# Fitting a nanobody to a bacterial HIT protein

The target is a bacterial protein containing a HIT (histidine triad) domain. The binding site spans a short strand and neighboring helices and loops, mixing hydrophobic and charged side chains.

Target sequence: MPSVYTRIINGELPGRIVYSDEDTVALLTIAPIRPGHTLVVPRVEIDRWIDLPDDVQSALWLAAAKVGRAIDKAFQPRRVAVIVGGLEVPHTHVHLVPIDNEKQITFAAADHDPDPAALDEAAERIRAALS

Starting nanobody (VHH): QVQLQESGGGLVQAGGSLRLSCAASGRISSFINVGWYRQAPGKERELVATIFKKGYTNYADSVRGRFTIARDNAKNTVYLQMNSLNPEDTAVYYCNAQPNPDSPKPVDNYWGQGTQVTVSS

Here is the predicted structure of the unmutated complex.
């Protein structure tokens, strides 16, 4: 502690935040599998999602559903996939990935050199769908 | 406008204890979190401890088990109890509070002016 997500949440590092409430923040990944790939992150820094206290657990998944509906509206994917891995950053983060087929449910498909303007546009589309 | 005022710093010998206080001009219970940062000469400011609105706490690895953050809503104050101090804890300690967001964009946190903690060997 602090993780990169804690530093973004606290304003120490830049991030494309699209949703924020008292318990949870959502931000775009910088390595999207698909346009609109978003991370939903509890403010309290706990490594494994299964170790979250029940009320933080509930808040996280309700926020993930709300952000997921916004991604669905903004990108009209066939599904909004959910992935929780968490090995790289020891801070729970839920991946929400707009997909059109199951082969897209893999980090191997991530774009490690995305156009920053495309990320900015995706962030604005999600923010608009949440308002 | 929220103002944060730290107190309780000073000179202490290694192995000793200090309790820092952070008094807020606004309701401390309304912030998403309140925490402590510290900055030693020539180093980046680093997060020490946070207490969240729901009472959960996070601690930097370097202070876990030695420092305790606590909130007293009636006194509108957050405390940092620092036990088993060592010279590496010498720094200016800053109180920090994150307000409730009105939008998805980050809102600037409030900072105190800092209080010096010096741990002598």
């Amino acid at each position: 502690m602090p993780s990169v997500y804690t530093r973004i949440i606290n304003g120490e590092l830049p991030g494309r935040i699209v949703y924020s409430d008292e318990d949870t923040v959502a931000l775009l990944t910088i390595a999207p599998i698909r346009p609109g790939h978003t991370l939903v992150v509890p403010r309290v820094e706990i490594d494994r999602w299964i170790d979250l206290p029940d009320d933080v657990q509930s808040a996280l998944w309700l926020a993930a559903a709300k952000v997921g509906r916004a991604i669905d509206k903004a990108f009209q994917p066939r599904r909004v996939a959910v992935i929780v891995g968490g090995l790289e950053v020891p801070h729970t983060h839920v991946h929400l990935v707009p997909i059109d087929n199951e082969k897209q449910i893999t980090f191997a498909a991530a774009d490690h050199d995305p156009d920053p303007a495309a990320l900015d546009e995706a962030a604005e589309r999600i923010r608009a769908a949440l308002s | 406008q929220v103002q944060l005022q730290e107190s309780g710093g000073g000179l202490v010998q290694a192995g000793g204890s200090l309790r820092l206080s952070c008094a807020a001009s606004g309701r401390i219970s309304s912030f998403i979190n309140v925490g402590w940062y510290r900055q030693a000469p020539g180093k980046e400011r680093e997060l020490v401890a946070t207490i969240f609105k729901k009472g959960y706490t996070n601690y930097a690895d370097s202070v876990r088990g030695r420092f305790t953050i606590a909130r007293d809503n009636a006194k509108n104050t957050v405390y940092l109890q620092m036990n088993s101090l060592n010279p590496e804890d010498t720094a200016v300690y800053y109180c920090n509070a994150q307000p409730n967001p009105d939008s998805p964009k980050p809102v600037d946190n409030y900072w105190g002016q800092g209080t010096q903690v010096t741990v002598s060997s």

All structures and binding outcomes here are computed, not measured. Numbering runs sequentially along each chain, without an antibody scheme. Each round edits the parent, meaning the best nanobody so far.

## The acidic loop and the strand beside it

Round 1 tries K54H/N100R. In the binder's CDR2 loop, Lys54 forms a salt bridge with target Asp23, while Asn100 in CDR3 grazes target Glu22. The pair is predicted to be strongly deleterious, and no reliable complex emerges. Mostly uncharged histidine is probably a poor partner for aspartate, though either edit could be responsible.

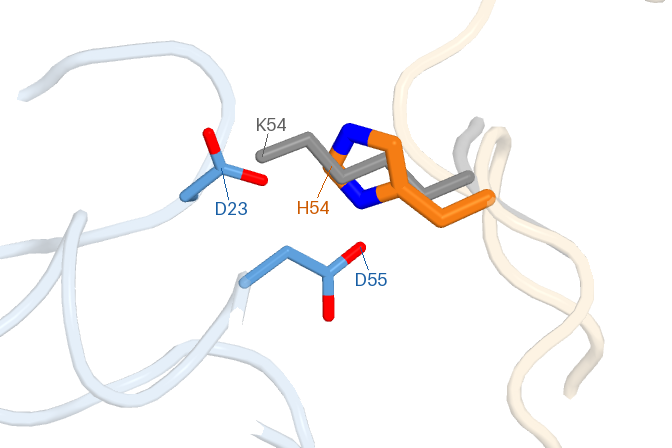
K54H beside target Asp23 and Asp55, with the old side chain gray, the new one orange and target residues blue. Throughout, dashed lines are the polar contacts of just the one model drawn; a bond that most other predictions lack is treated as absent in the text.

Round 2 makes F31V/P101V. Phe31 in CDR1 has no lasting contact, and Pro101 in CDR3 rests on target Ser20. The change is predicted to be neutral, so the parent stays. Val31 is also unengaged and Val101 only brushes Ser20, suggesting that neither original ring is essential.

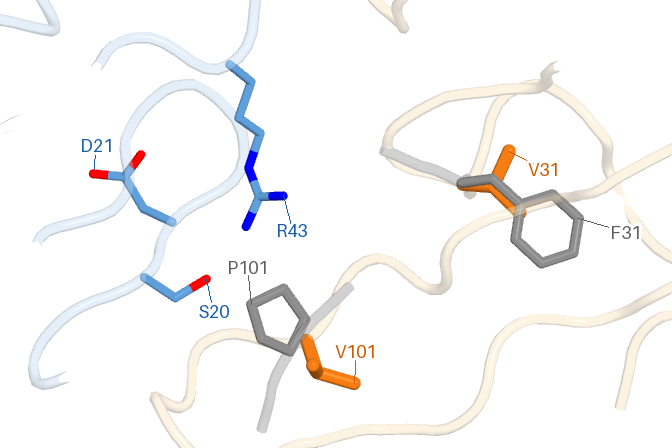
P101V and F31V with target Ser20, Asp21 and Arg43.

In round 3, I32H/N109H replaces CDR1's Ile32, which lies against target Glu22 and Arg43, and CDR3's Asn109, which skims target Asn10. This design is predicted to bind far worse and cannot be placed with confidence. Polar histidine may fit poorly against the carbon stems of Glu22 and Arg43, but that edit is not isolated.

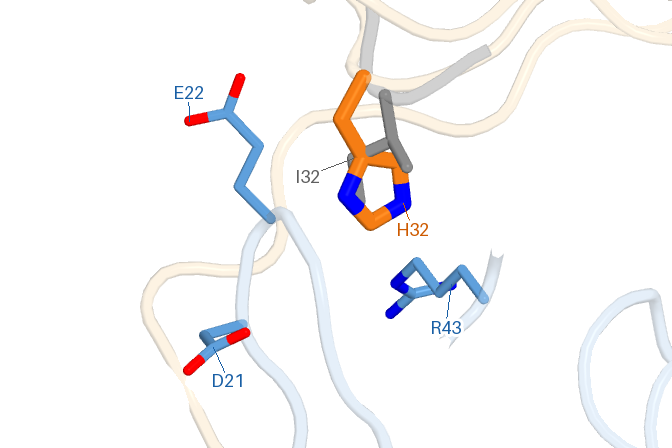
I32H with target Asp21, Glu22 and Arg43.

Round 4, I32V/P104F, changes the same isoleucine along with CDR3's Pro104, which sits on target Ile17, Val18, Tyr19 and Arg127. The combination is predicted to be beneficial and becomes the parent. Val32 keeps both partners, and Phe104 covers Val18, Tyr19 and Arg127, plausibly burying more of this largely hydrophobic patch. Binder Lys54 now also reaches target Asp55, and binder Asn109 hydrogen bonds to the target's Asn10 backbone.

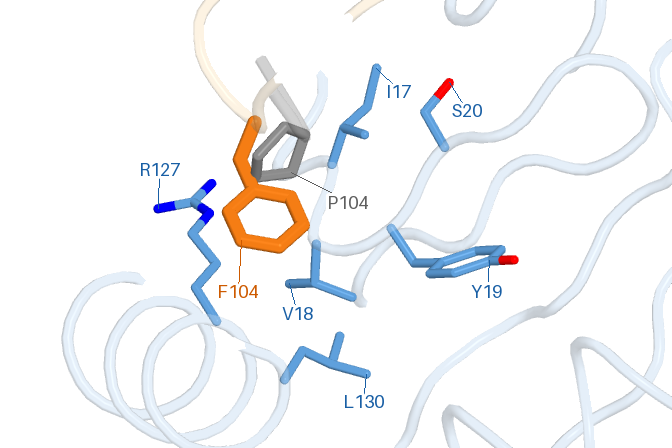
P104F with target Ile17, Val18, Tyr19, Arg127 and Leu130.

## CDR2 and its acidic neighbors

Round 5 introduces K53G/N109M. Lys53 in CDR2 pairs with the charge of target Glu22, and Asn109 holds the backbone of target Asn10. The result is computed to be highly unfavorable. Gly53 loses contact, Met109 touches Asn10 without the hydrogen bond, and a salt bridge from binder framework Glu44 to target Arg7 disappears. Together, these polar losses probably outweigh the methionine's packing.

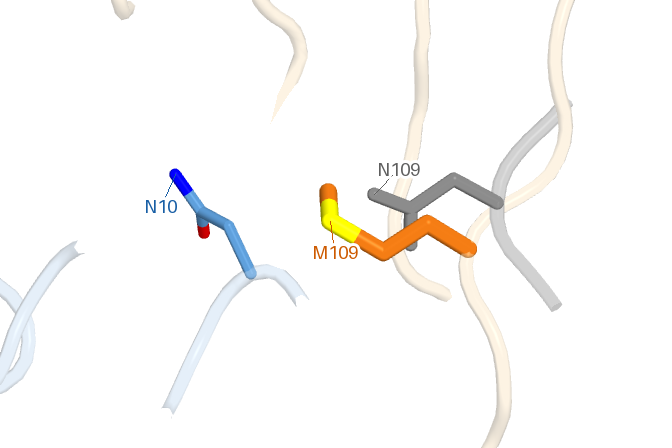
N109M next to target Asn10.

Round 6 tests N58P/Y59L in CDR2. Asn58 contacts target Met1 and Glu45, hydrogen bonding to the latter's backbone, while Tyr59 scarcely reaches Met1. The variant is predicted to bind much worse, with no dependable binding mode. Proline cannot supply that hydrogen bond and may also distort the binder's backbone.

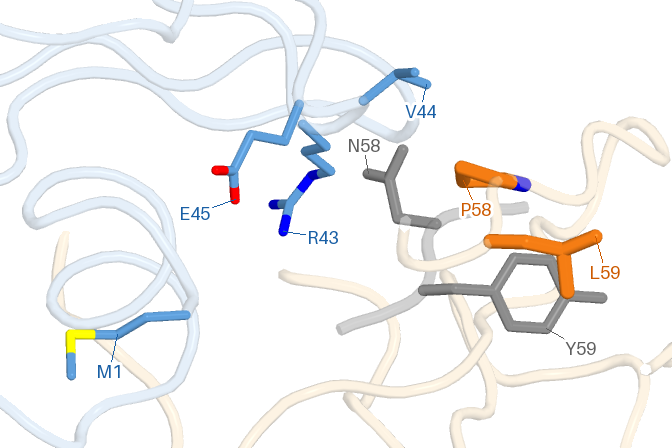
N58P and Y59L with target Met1, Arg43, Val44 and Glu45.

For round 7, K54R/N100E swaps the lysine that meets target Asp23 and Asp55 and the asparagine near target Glu22. These edits are predicted to be strongly deleterious. Arg54 forms salt bridges with both aspartates, but Glu100 brings a negative charge near Glu22, and binder Glu44 loses target Arg7. Charge repulsion or arginine's bulk could outweigh the added bridge.

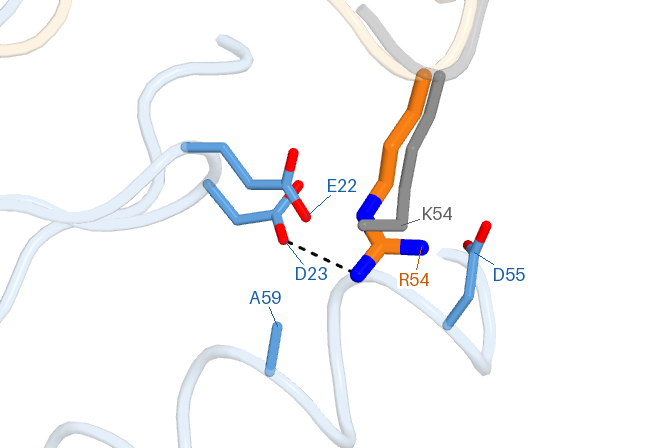
K54R with target Glu22, Asp23, Asp55 and Ala59.

Round 8 makes Y56H/F104L. CDR2's Tyr56 nestles against target Val44, Pro53, Asp55 and Val56 and hydrogen bonds to Asp55, while Phe104 covers target Val18, Tyr19 and Arg127. The pair is computed to be unfavorable. Both replacements keep those contacts, so the smaller side chains may simply fill their sites less well. Contacts also shift elsewhere, with binder Val32 leaving target Glu22 and binder Asn58 gaining target Arg43 and Val44.

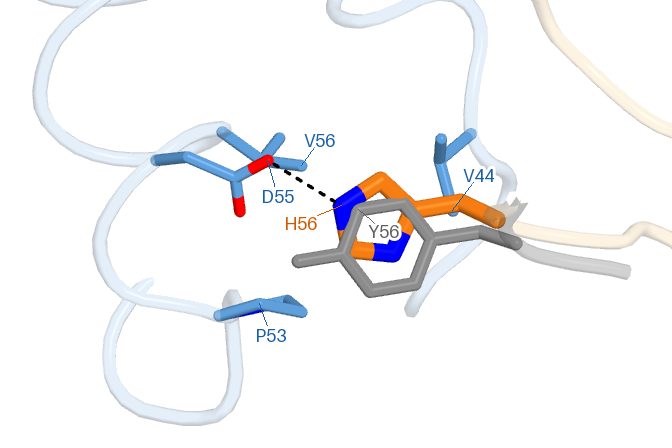
Y56H with target Val44, Pro53, Asp55 and Val56.

In round 9, F52H/K54R alters CDR2's Phe52, which leans on target Arg43 and Val44, and the lysine paired with target Asp23. The design is predicted to bind far worse, and its placement is uncertain. Losing a hydrophobic ring is a plausible cause, but so is Arg54, now present in two poor variants.

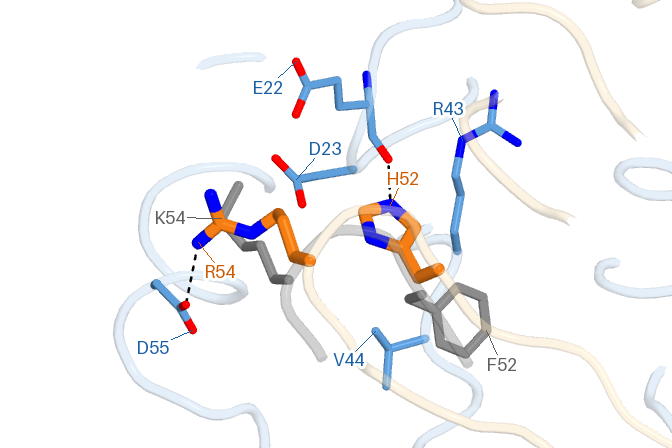
K54R and F52H with target Glu22, Asp23, Arg43, Val44 and Asp55.

## CDR3 along the helix and strand

Round 10 brings Q98M/V107P to CDR3. Gln98 hydrogen bonds to the backbone of target Ile9, and Val107 has no regular partner. The edits are computed to be favorable and are carried forward. Met98 only grazes target Ile9, Asn10 and Arg43, but Pro107 settles on target Asn10 and Gly11, and binder Asp61 bonds to the target's Met1 backbone. Proline may both add packing and stiffen the loop. Binder Glu44 again loses target Arg7, so that bridge appears dispensable.

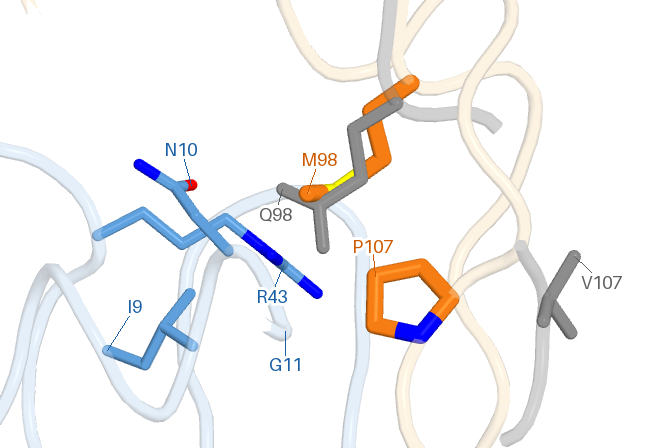
Q98M and V107P with target Ile9, Asn10, Gly11 and Arg43.

Round 11 tries S30K/S103K. Ser30 in CDR1 makes no sustained contact, while Ser103 in CDR3 skims the target from Ile17 to Ser20. The pair is predicted to be neutral and is not kept. The backbones of Lys103 and binder Asp102 gain hydrogen bonds to Ser20, perhaps offset by binder Pro107 slipping off target Asn10.

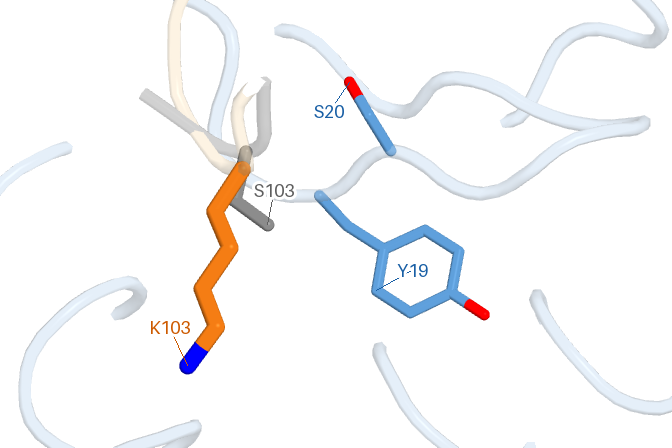
S103K beside target Tyr19 and Ser20.

Round 12, S103V/P107H, replaces the same lightly engaged Ser103 and the proline on target Asn10 and Gly11. This is computed to be very unfavorable. Val103 meets target Tyr19, and His107 touches Asn10 and bonds to the target's Ile9 backbone. Gone are the Gly11 contact and the bond from binder Asp61 to target Met1. The contacts alone do not explain so large a drop, though loop shape might.

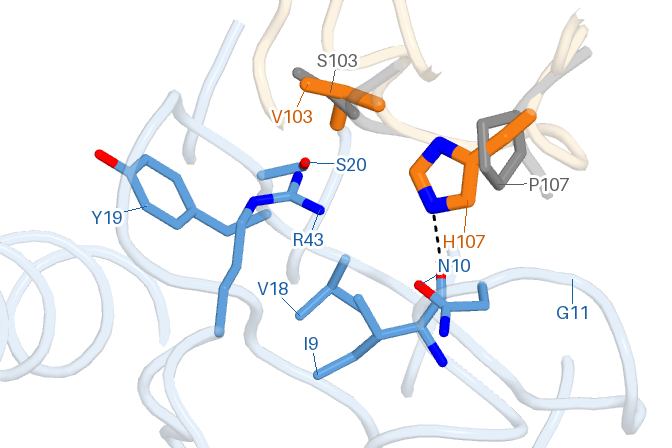
P107H and S103V with target Ile9 to Gly11 and Val18 to Ser20.

Round 13 combines V34L/P99E/P101I/S103K. Val34 in CDR1 and Pro99 in CDR3 lack stable contacts, Pro101 rests on target Ser20 and Asp21, and Ser103 brushes the strand. The design is predicted to bind better and becomes the parent.

Of the new residues, only Lys103 engages the target, pairing its backbone with Ser20 and its side chain with the backbone of Leu130. Binder Asn33 and Asn100 gain hydrogen bonds to target Asn10 and Ser20 respectively, while framework Tyr37 loses its bonds to target Asn10 and Glu12. Since S103K was part of a neutral pair earlier, the accompanying edits may help by repositioning the loop.

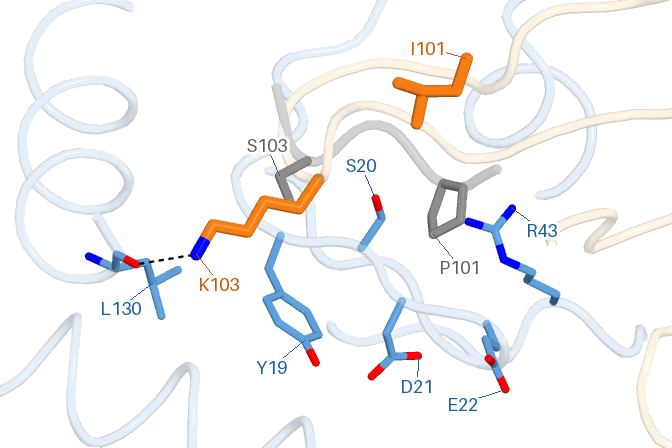
S103K and P101I with target Tyr19 to Glu22, Arg43 and Leu130.

## The CDR2 and CDR3 flanks

Round 14 makes Y56V/N58H/K103S/P106T. Tyr56 occupies the patch around target Pro53, Asn58 holds target Glu45, Lys103 links target Ser20 and Leu130, and Pro106 lies on target Gly11 and Ile17. The set is predicted to be severely deleterious and yields no trustworthy complex. Disturbing both loops probably removes too much support, though the blame cannot be apportioned.

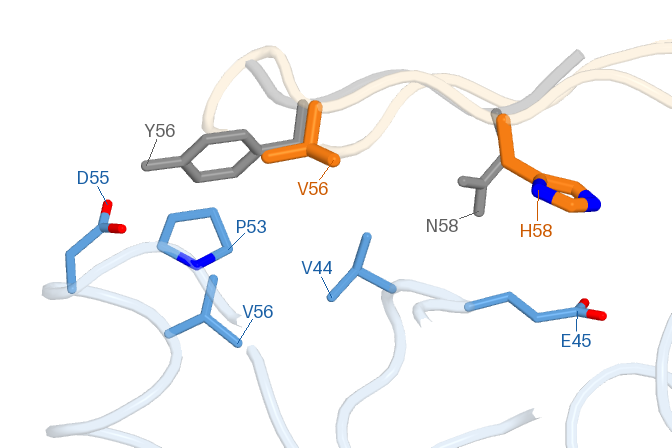
Y56V and N58H with target Val44, Glu45, Pro53, Asp55 and Val56.

Round 15 tests N58L/Y59R/K105Y/P106H. Asn58 and Pro106 have the partners just described, Tyr59 now has none, and CDR3's Lys105 lightly touches target Ile17 and Ser20. The variant is predicted to bind far worse, without a credible docked structure. Leucine cannot reproduce the bond to target Glu45, and every replacement of Asn58 so far has fared badly, although always alongside other edits.

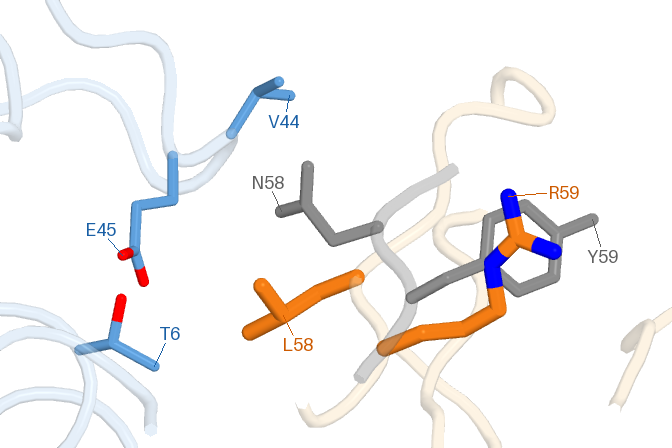
N58L and Y59R with target Thr6, Val44 and Glu45.

In round 16, N33G/K103Q changes CDR1's Asn33, hydrogen bonded to target Asn10, and Lys103, bonded to target Ser20 and Leu130. The effect is predicted to be neutral, leaving the parent in place. Gln103 keeps the Ser20 bonds but not the Leu130 link, suggesting that the lysine side chain is optional. Gly33 lets go of Asn10, but binder Tyr37 regains target Asn10 and Glu12, which may compensate.

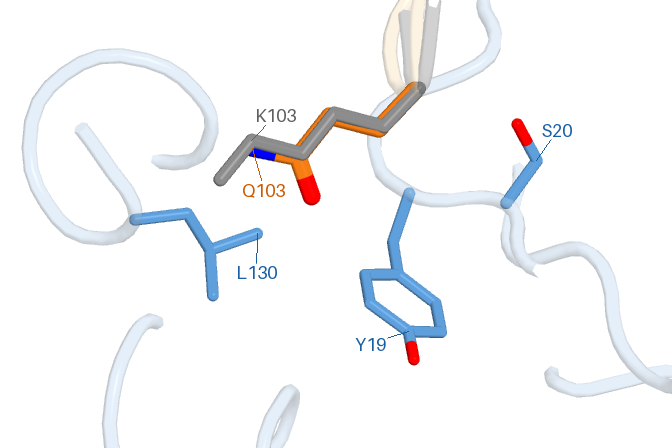
K103Q with target Tyr19, Ser20 and Leu130.

Round 17 introduces F104G/N109D. Phe104 now lies against target Val18, Arg127 and Leu130, and Asn109 just reaches target Asn10. The pair is computed to be strongly unfavorable. Gly104 offers only a backbone hydrogen bond to Arg127, Asp109 remains marginal, and binder Lys103 loses part of its hydrogen bonding. Removing the ring likely uncovers the patch and loosens the loop, though the new charge could contribute.

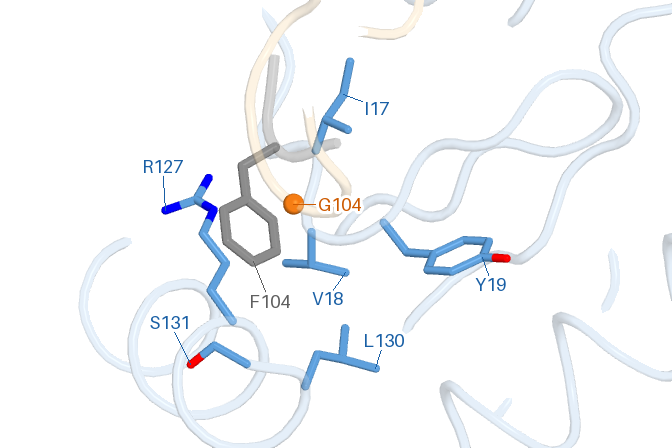
F104G with target Ile17, Val18, Tyr19, Arg127 and Leu130.

## The whole interface

The best design comes from round 13 and carries I32V/V34L/Q98M/P99E/P101I/S103K/P104F/V107P. It is predicted to bind far better than the starting nanobody, with a confidently modelled interface.

Final sequence: QVQLQESGGGLVQAGGSLRLSCAASGRISSFVNLGWYRQAPGKERELVATIFKKGYTNYADSVRGRFTIARDNAKNTVYLQMNSLNPEDTAVYYCNAMENIDKFKPPDNYWGQGTQVTVSS

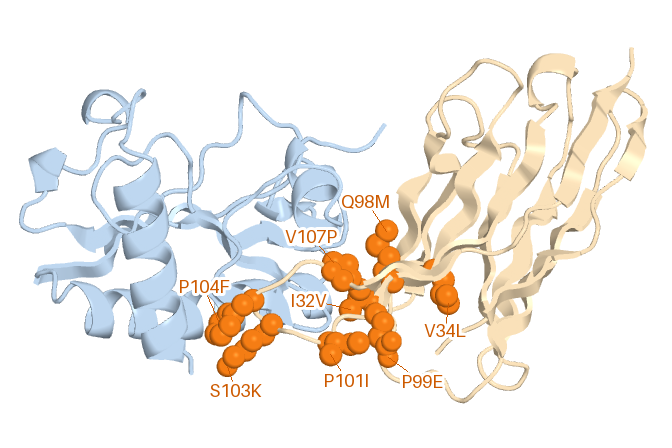
The final complex, with the target pale blue, the binder pale orange and side chains that differ from the start as orange spheres.

The predictions favor keeping CDR2 intact: lysines at 53 and 54 for target Glu22 and Asp23, Phe52 and Tyr56 for the surface around target Val44 and Pro53, and Asn58 for the target's Glu45 backbone. In CDR1, they favor an aliphatic residue at 32.

In CDR3, they favor an aromatic ring at 104 over target Val18, Arg127 and Leu130, prolines at 106 and 107 near target Gly11 and Asn10, and lysine or glutamine at 103 with its backbone paired to target Ser20. Binder positions 30, 31 and 101 look tolerant.

Because edits always came in groups, these preferences are inferences. They argue against shrinking the interface aromatics, replacing the CDR2 lysines or Asn58, and putting an acidic side chain beside target Glu22.